Target: PDZ domain-containing protein from *Polarella glacialis*; the sequence shown may be one domain of it.

Target sequence: MGQKCCSQQRSCELEEPAVVVQLESVGTVLLHETIKEDIFTVILDKGVVKKLGVNVDDAPDPRGLTVVEITGGLAEKWNSENPEQKIKVGDIICEVNGESQRAAMLDRCKEDDKLVVRVLRIG

Starting binder sequence: PPPLSEEERERRRRIIEERFEEVAERYEREEGVKLSDGMRRRALERLLRFDEENAYEYGPEYWRSPAFQEYIERVLESIKPLN

Folding the sequences together gives this model.
């Protein structure tokens, strides 16, 4: 939940030591099995193939558009070329070409040929 | 109110699924679209979650109503290709 985002070590002003926290982490050494929120970038460039191949759910979600299904197109091509950063069902598209509002992201996907897509993996 | 039994949940699910399929087929015909299996699955998940969250307010009369049909149609409209 704490979408403090970014990275685990980012909170610079909190560099005051996590001195306080040690006490209770004892119970579950793996309490953090690194479940982190990762944001990665996917580049989809329409050329001969113009379909993105992604179905999304545009229900209200402050994080963005949830990926429902990869159906082919540029997303499938990206996934085959980038096996370590695949787009998967359940990921959240949180920004497209600088836009982060859901309707604007959909408009960019329809109107622009080169899409710089930020994908949030929760997990 | 007490939680629904597993048997009642399953009965409600089947009825909602039947109604969903009826509405989805009409939607495909009227809108001229084809709903993929993933789209159908996501839409049904949302309907079942709605039912679970509101089970003490809605039942068979609602599921057959035009209002429920309209709700299903709104759910289907929200699930779309990016382009």
């Amino acid at each position: 939940m704490g979408q403090k985002c970014c990275s685990q070590q980012r909170s610079c002003e909190l560099e005051e030591p996590a001195v306080v926290v040690q006490l209770e982490s004892v119970g579950t050494v793996l309490l953090h099995e690194t479940i982190k929120e990762d944001i990665f970038t996917v580049i989809l460039d329409k050329g001969v193939v113009k379909k993105l191949g992604v179905n999304v759910d545009d229900a209200p979600d402050p994080r963005g558009l949830t990926v429902v299904e990869i159906t082919g197109g540029l997303a499938e091509k990206w996934n085959s070329e980038n096996p370590e950063q695949k787009i998967k069902v359940g990921d959240i598209i949180c920004e497209v070409n600088g836009e982060s509002q859901r309707a604007a992201m959909l408009d960019r996907c329809k109107e622009d040929d080169k899409l710089v897509v930020r994908v949030l993996r929760i997990g | 109110p007490p939680p629904l039994s597993e048997e009642e949940r399953e009965r409600r699910r089947r009825i909602i699924e039947e109604r969903f399929e009826e509405v989805a087929e009409r939607y495909e015909r009227e809108e001229g679209v084809k709903l993929s299996d993933g789209m159908r699955r996501r839409a049904l998940e949302r309907l079942l979650r709605f039912d679970e969250e509101n089970a003490y307010e809605y039942g068979p009369e609602y599921w057959r109503s035009p209002a429920f049909q309209e709700y299903i149609e709104r759910v289907l409209e929200s699930i779309k290709p990016l382009n």

Every structure and binding outcome described here is computed, not measured in a laboratory.

## Round 1: W63Y

What happens when W63, on the binder's helix 3, becomes a tyrosine? The tryptophan has no steady contact with the target, so this mutation swaps one aromatic side chain for a smaller one carrying a hydroxyl.

Prediction: W63Y is predicted to be beneficial, and it joins the incumbent. Y63 has no steady target contact either, so the contacts do not explain the gain.

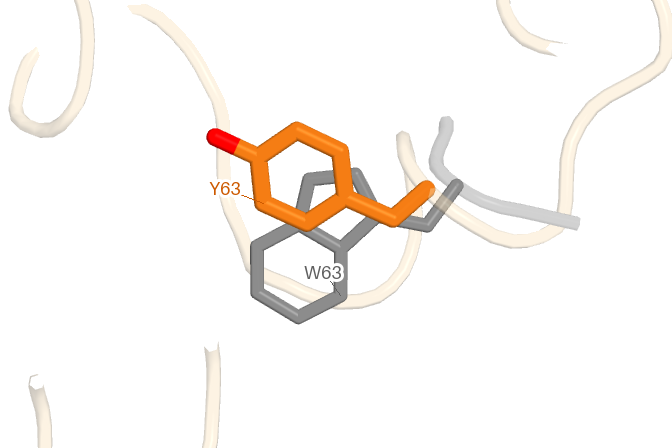
W63Y, with the old side chain in gray and the new one in orange, the old binder laid onto the new pose; no target residue is close enough to be drawn (target residues are blue in these close-ups). Each close-up shows one of several predicted models, with close polar atoms joined by dashes; the text counts only contacts that most of the models share.

## Round 2: L82E

L82 sits in the binder's C-terminal loop, nestled against the target's L52, V54, V56 and C109, while its backbone hydrogen-bonds with that of V54. Can a glutamate take over here?

Prediction: L82E ranks far worse, and the incumbent stays. The model no longer settles on a dependable binding arrangement. A likely reason is that a charged side chain is poorly suited to such greasy surroundings.

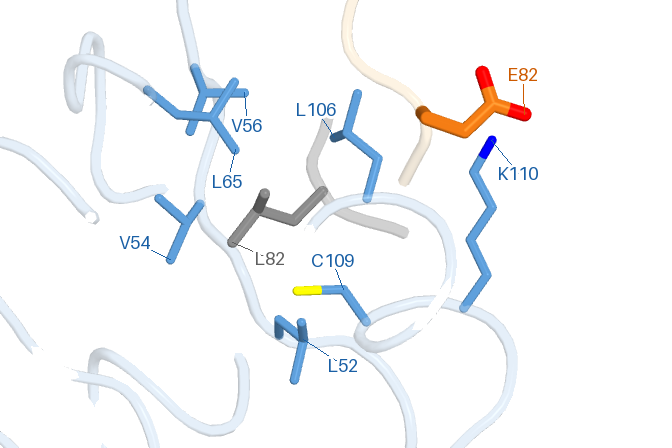
L82E, the variant laid onto the earlier design's pose, with L52, V54, V56 and C109 among the target residues drawn.

## Round 3: I79V

I79 lies on the binder's short strand and rests against the target's D57. Does valine, the same kind of side chain but one carbon shorter, serve as well?

Prediction: the effect is strongly negative, so I79 is kept. No trustworthy placement of the binder emerges. Valine offers less surface, which may matter, but the single listed contact does not explain so large a drop.

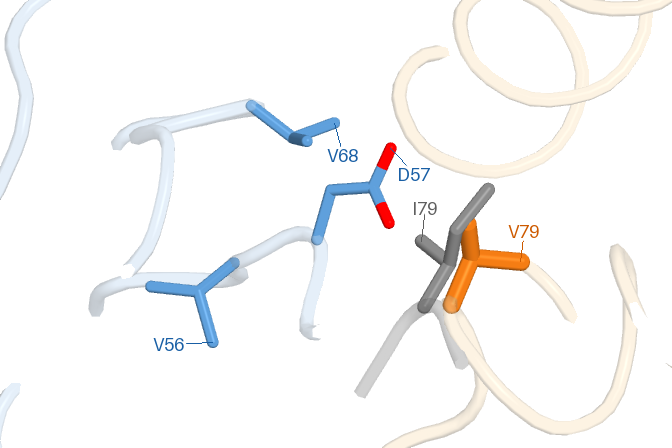
I79V, the variant laid onto the earlier design's pose, with the target's V56, D57 and V68.

## Round 4: G38K

G38, on helix 2, only grazes the target's V68 and E69. What if this smallest of residues becomes a long, positively charged lysine?

Prediction: G38K comes out far behind the incumbent, which remains unchanged. The binding pose becomes unreliable. Lysine's charge could in principle suit E69, so its bulk is the likelier problem where glycine leaves room.

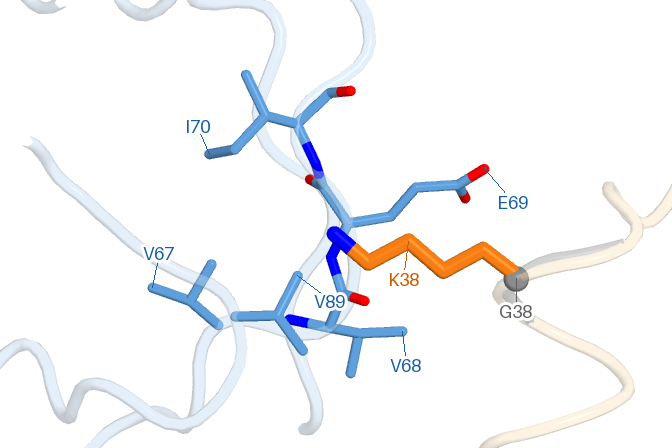
G38K, the variant laid onto the earlier design's pose, with V68 and E69 among the target residues drawn.

## Round 5: K80R

K80, on the binder's strand, forms a salt bridge with the target's D58, and its backbone hydrogen-bonds with that of V56. Is arginine, also positively charged, an equal substitute?

Prediction: K80R is predicted to be strongly deleterious and is not carried forward. The modelled complex loses its well-defined pose. Since the charge is preserved, arginine's larger head group may be what fits badly, though the contacts cannot confirm this.

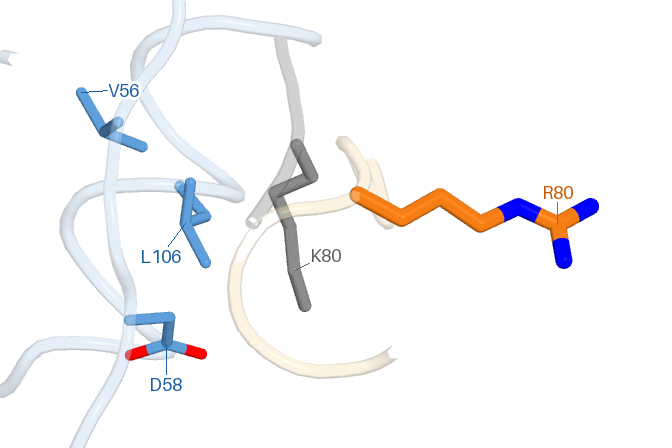
K80R, the variant laid onto the earlier design's pose, with the target's V56, D58 and L106.

## Round 6: L82F

Back at L82, beside the target's L52, V54, V56 and C109: does phenylalanine, still hydrophobic but larger and aromatic, fill the site?

Prediction: far behind the incumbent again, so L82 stays. No convincing pose is found for F82. Hydrophobicity alone appears insufficient; the ring is probably too bulky for the space leucine occupies.

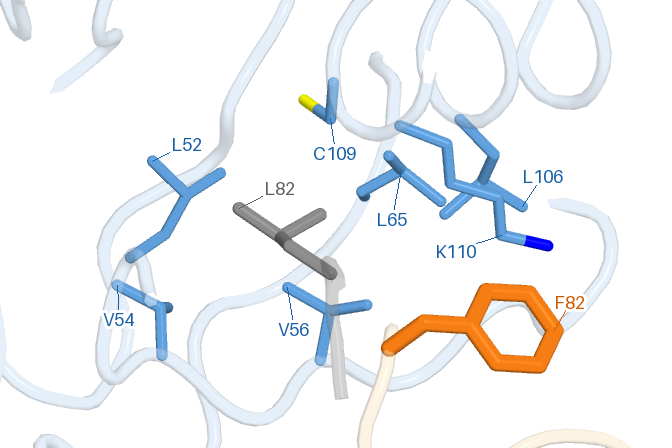
L82F, the variant laid onto the earlier design's pose, with L52, V54, V56 and C109 among the target residues drawn.

## Round 7: L82Y

And tyrosine at the same position, which adds a hydroxyl to that aromatic ring?

Prediction: L82Y ranks far worse, and the incumbent holds. The model cannot place this variant with confidence. Tyrosine is both bulkier and more polar than leucine, and either trait could count against it among these mostly hydrophobic neighbors.

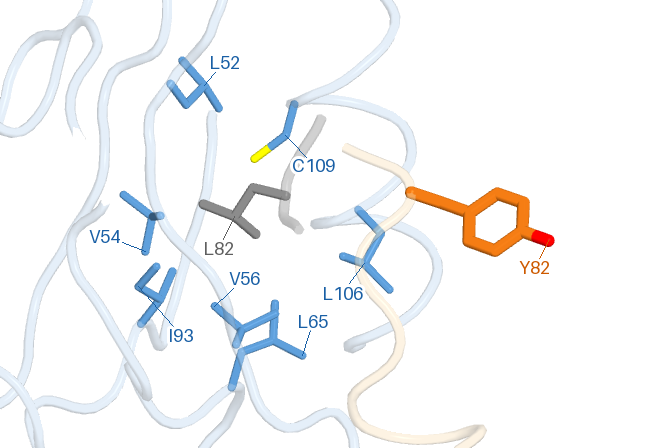
L82Y, the variant laid onto the earlier design's pose, with L52, V54, V56 and C109 among the target residues drawn.

## Round 8: R42L

R42, on helix 2, makes a salt bridge with the target's D57 and lies against D57, T66 and V68. What does an uncharged leucine do in its place?

Prediction: the predicted effect is strongly negative, and R42 is retained. A reliable pose disappears. Leucine could still meet V68, but it cannot pair with the charge on D57, which plausibly accounts for the loss.

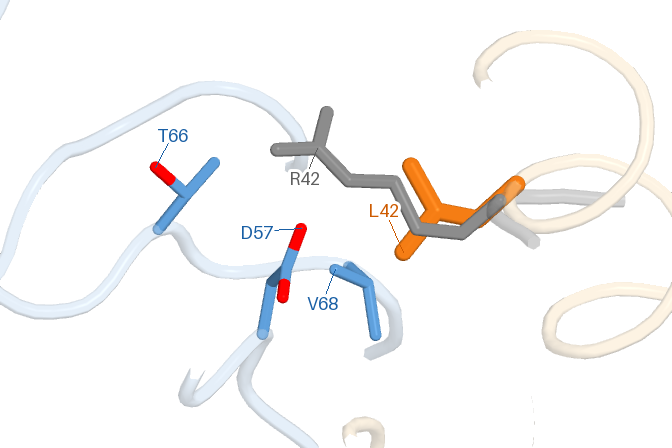
R42L, with the target's D57, T66 and V68.

## Round 9: R42K

Does lysine, which restores the positive charge at position 42, do better beside D57?

Prediction: R42K still falls far behind the incumbent, which is unchanged. K42 touches only V68, giving up the salt bridge with D57 and the contact with T66. Elsewhere, the binder's R46 no longer rests on D57, while K80 gains contact with D58. Positive charge by itself seems not to be enough; lysine lacks arginine's broad, flat head group.

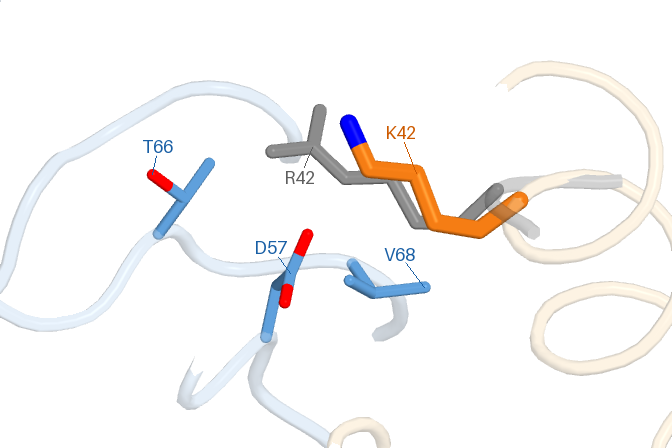
R42K, with the target's D57, T66 and V68.

## Round 10: P81K

P81 lies on the binder's strand between K80 and L82, with only light contact to the target's V54 and N55. Can lysine replace it?

Prediction: P81K is predicted to be highly deleterious, and the proline remains. The computed pose is no longer dependable. With so little contact to lose, the cause may lie in the backbone, which proline makes more rigid than lysine does.

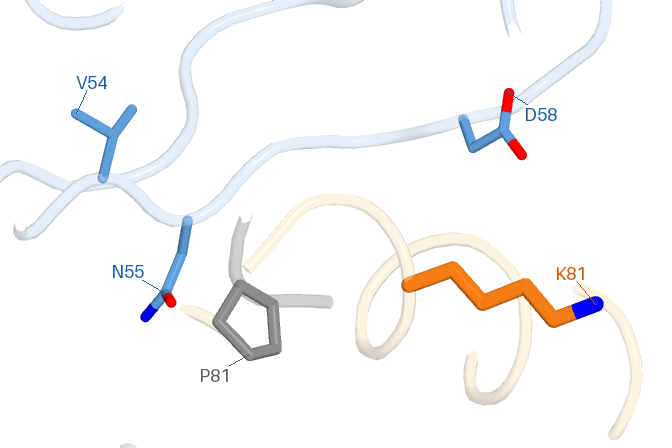
P81K, the variant laid onto the earlier design's pose, with the target's V54, N55 and D58.

## Round 11: N83V

N83, the binder's last residue, uses its side chain to hydrogen-bond to the backbone of the target's K50 and L52. Its own backbone hydrogen-bonds to K51, and it also lies against K51, L52 and K110. What follows from a hydrophobic valine?

Prediction: N83V ranks worse, though the drop is less severe than the steepest ones so far, and N83 stays. V83 keeps only faint contact with K46, C109 and K110. Valine's side chain cannot form hydrogen bonds, which fits the loss.

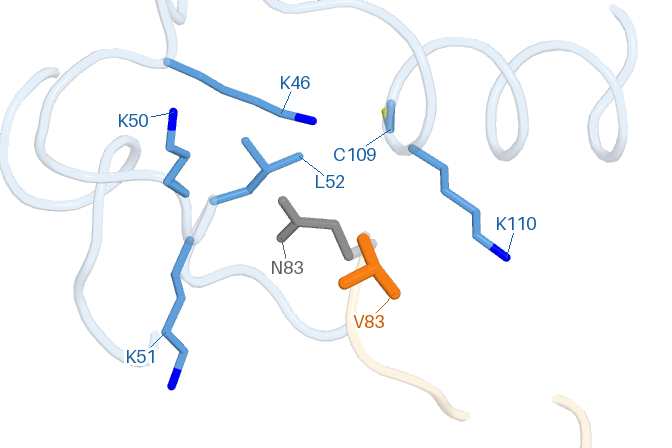
N83V, with K50, K51, L52 and K110 among the target residues drawn.

## Round 12: K80Y

At K80, partner to the target's D58 and V56, what if the charged side chain gives way to an aromatic one?

Prediction: K80Y comes out far behind, leaving the incumbent as it is. The model finds no firm pose. Tyrosine cannot supply the positive charge that lysine sets against D58, a probable part of the problem.

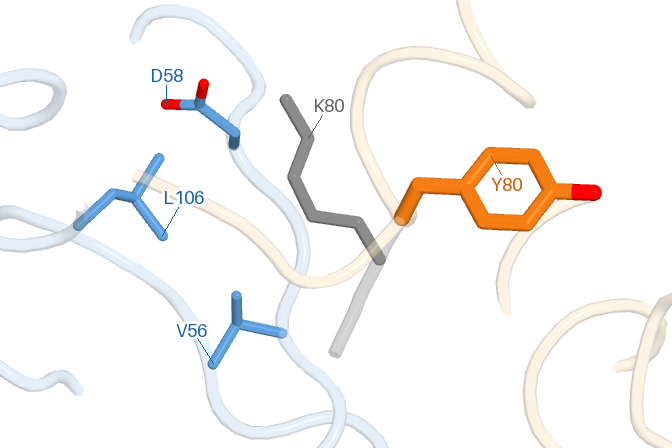
K80Y, the variant laid onto the earlier design's pose, with the target's V56, D58 and L106.

## Round 13: M39Y

M39, on helix 2, sits against the target's N55. Would tyrosine, with its rigid ring and hydroxyl, make a good replacement?

Prediction: the mutation is strongly deleterious in the prediction, and M39 is kept. Confidence in the binding pose is lost. One possible reason is that a stiff ring adapts less easily than methionine's flexible chain.

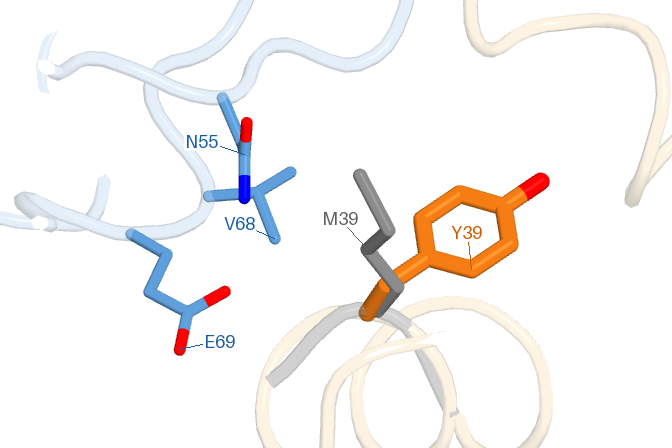
M39Y, the variant laid onto the earlier design's pose, with the target's N55, V68 and E69.

## Round 14: R42Q

Can glutamine, polar but uncharged, stand in for R42 beside the target's D57?

Prediction: R42Q ranks far worse, so arginine stays in the incumbent. Q42 does hydrogen-bond to D57 and touches both D57 and V68, but the salt bridge and the T66 contact are gone, as is R46's contact with D57. The missing positive charge opposite D57 may explain part of the drop.

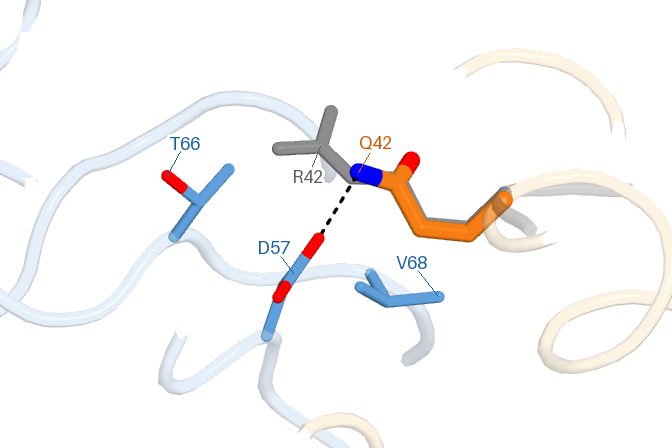
R42Q, with the target's D57, T66 and V68.

## Round 15: S78D

S78, at the end of helix 4, hydrogen-bonds to the target's D57, and its backbone hydrogen-bonds with that of D58, which it also touches. What does a negatively charged aspartate do there?

Prediction: a large negative effect, and S78 remains. No credible pose survives. Aspartate brings a negative charge close to two target aspartates, so repulsion is a reasonable explanation.

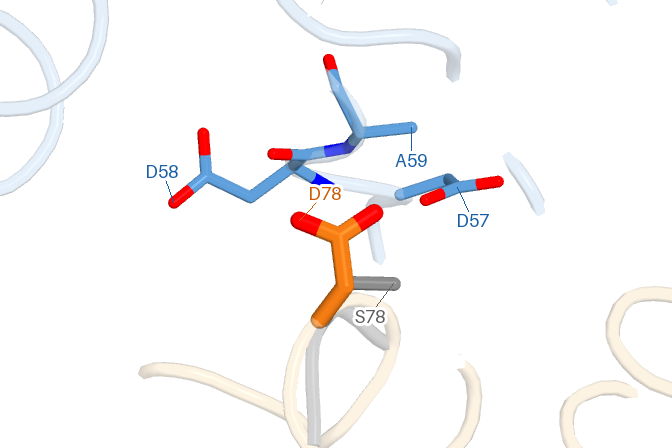
S78D, the variant laid onto the earlier design's pose, with the target's D57, D58 and A59.

## Round 16: P81D

Does P81, which lightly meets the target's V54 and N55, tolerate a short acidic side chain?

Prediction: P81D is far behind the incumbent, which does not change. The pose again becomes uncertain. As with lysine here, losing proline's rigidity is a plausible cause.

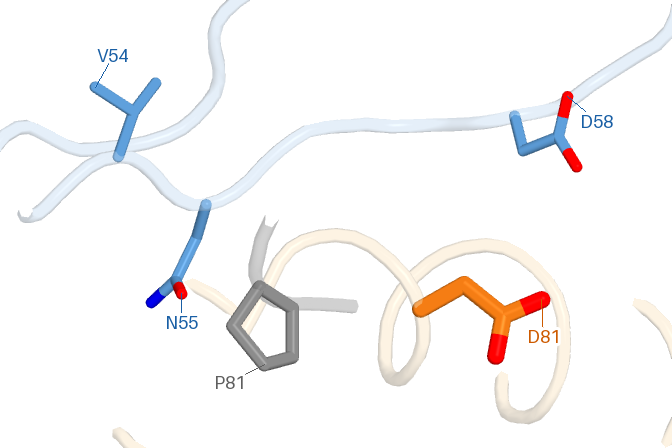
P81D, the variant laid onto the earlier design's pose, with the target's V54, N55 and D58.

## Round 17: R42H

What about histidine at position 42, an aromatic side chain that can be neutral or positively charged?

Prediction: R42H comes out ahead and is carried forward alongside W63Y. H42 swaps the salt bridge for a hydrogen bond to D57 and stays against D57 and V68, without T66. Nearby, I79 shifts its contact from D57 to V68, and K80 gains contact with D58. Q42 makes much the same direct contacts yet fares badly, so these do not explain the gain; histidine's aromatic ring or possible charge may contribute.

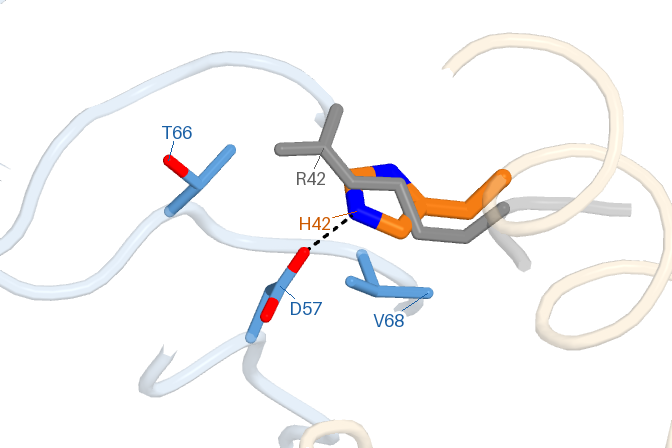
R42H, with the target's D57, T66 and V68.

## Round 18: P81Q

With H42 and Y63 in place, can P81 become glutamine, which is polar and uncharged?

Prediction: P81Q ranks far worse and is dropped. Q81 keeps the same light contact with V54 and N55, but its neighbors suffer: L82 loses contact with I93, and N83 loses its hydrogen bonds to the backbone of K50 and L52. A more flexible backbone without proline could be responsible.

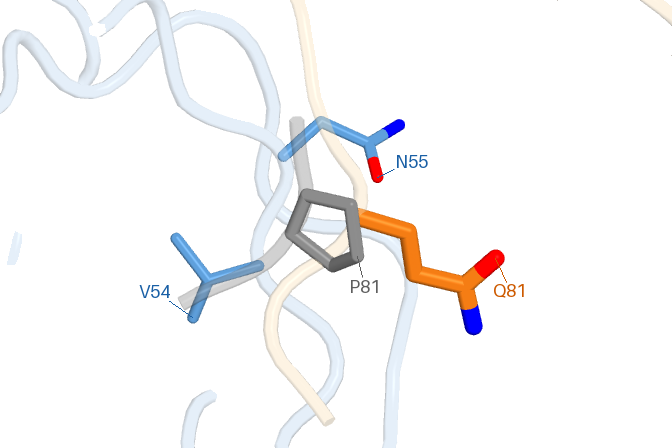
P81Q, the old binder laid onto the new pose, with the target's V54 and N55.

## Round 19: S78H

In the incumbent, S78 hydrogen-bonds to D57, pairs by backbone with D58 and rests against A59. How does the larger, aromatic histidine compare?

Prediction: S78H is predicted to be beneficial and becomes part of the incumbent. H78 gives up the hydrogen bond to D57 but gains one to D58, keeps the backbone pairing, and lies against both D58 and A59. The larger side chain probably offers more contact, without the negative charge that aspartate brings.

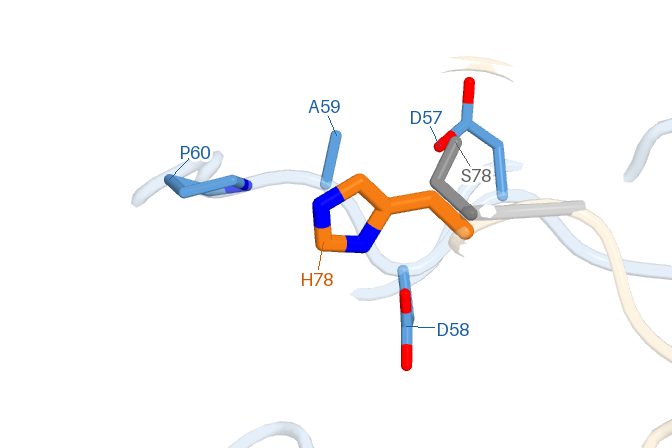
S78H, with the target's D57, D58, A59 and P60.

## What does this target want from a binder?

The overall best design is W63Y + R42H + S78H, which ranks far better than the starting design in the prediction.

Final binder sequence: PPPLSEEERERRRRIIEERFEEVAERYEREEGVKLSDGMRRHALERLLRFDEENAYEYGPEYYRSPAFQEYIERVLEHIKPLN

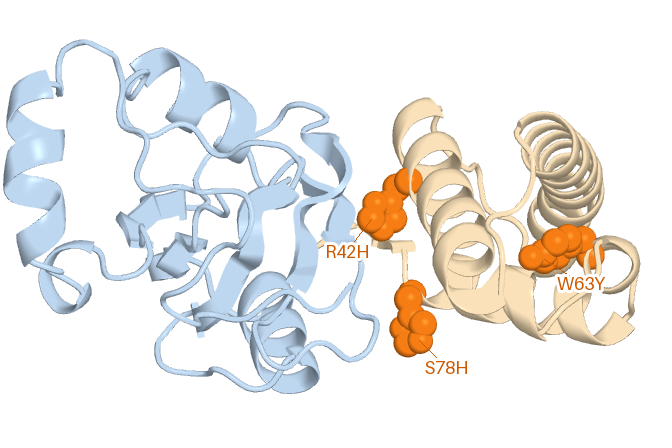
The whole final complex, with the target in pale blue, the binder in pale orange, and the side chains that differ from the start as orange spheres.

The predictions favor a binder whose C-terminal strand and loop run along the target's V54 to D58. At position 82 they favor leucine against L52, V54, V56 and C109; acidic and larger aromatic side chains both fare badly. Position 81 favors proline, since lysine, aspartate and glutamine all rank far worse despite its light contact. Position 83 favors a side chain able to hydrogen-bond to the K50 and L52 backbone, as asparagine does.

Facing the acidic pair D57 and D58, lysine is favored at position 80 over arginine or tyrosine. Position 78 favors histidine over serine, while aspartate is best avoided. Position 42 favors histidine, then arginine; leucine, lysine and glutamine all fall far behind, so neither charge nor hydrogen bonding alone is a sufficient guide.

On the evidence of one substitution each, G38, M39 and I79 are best left alone. Tyrosine at position 63 is also favored, for reasons the contacts do not reveal.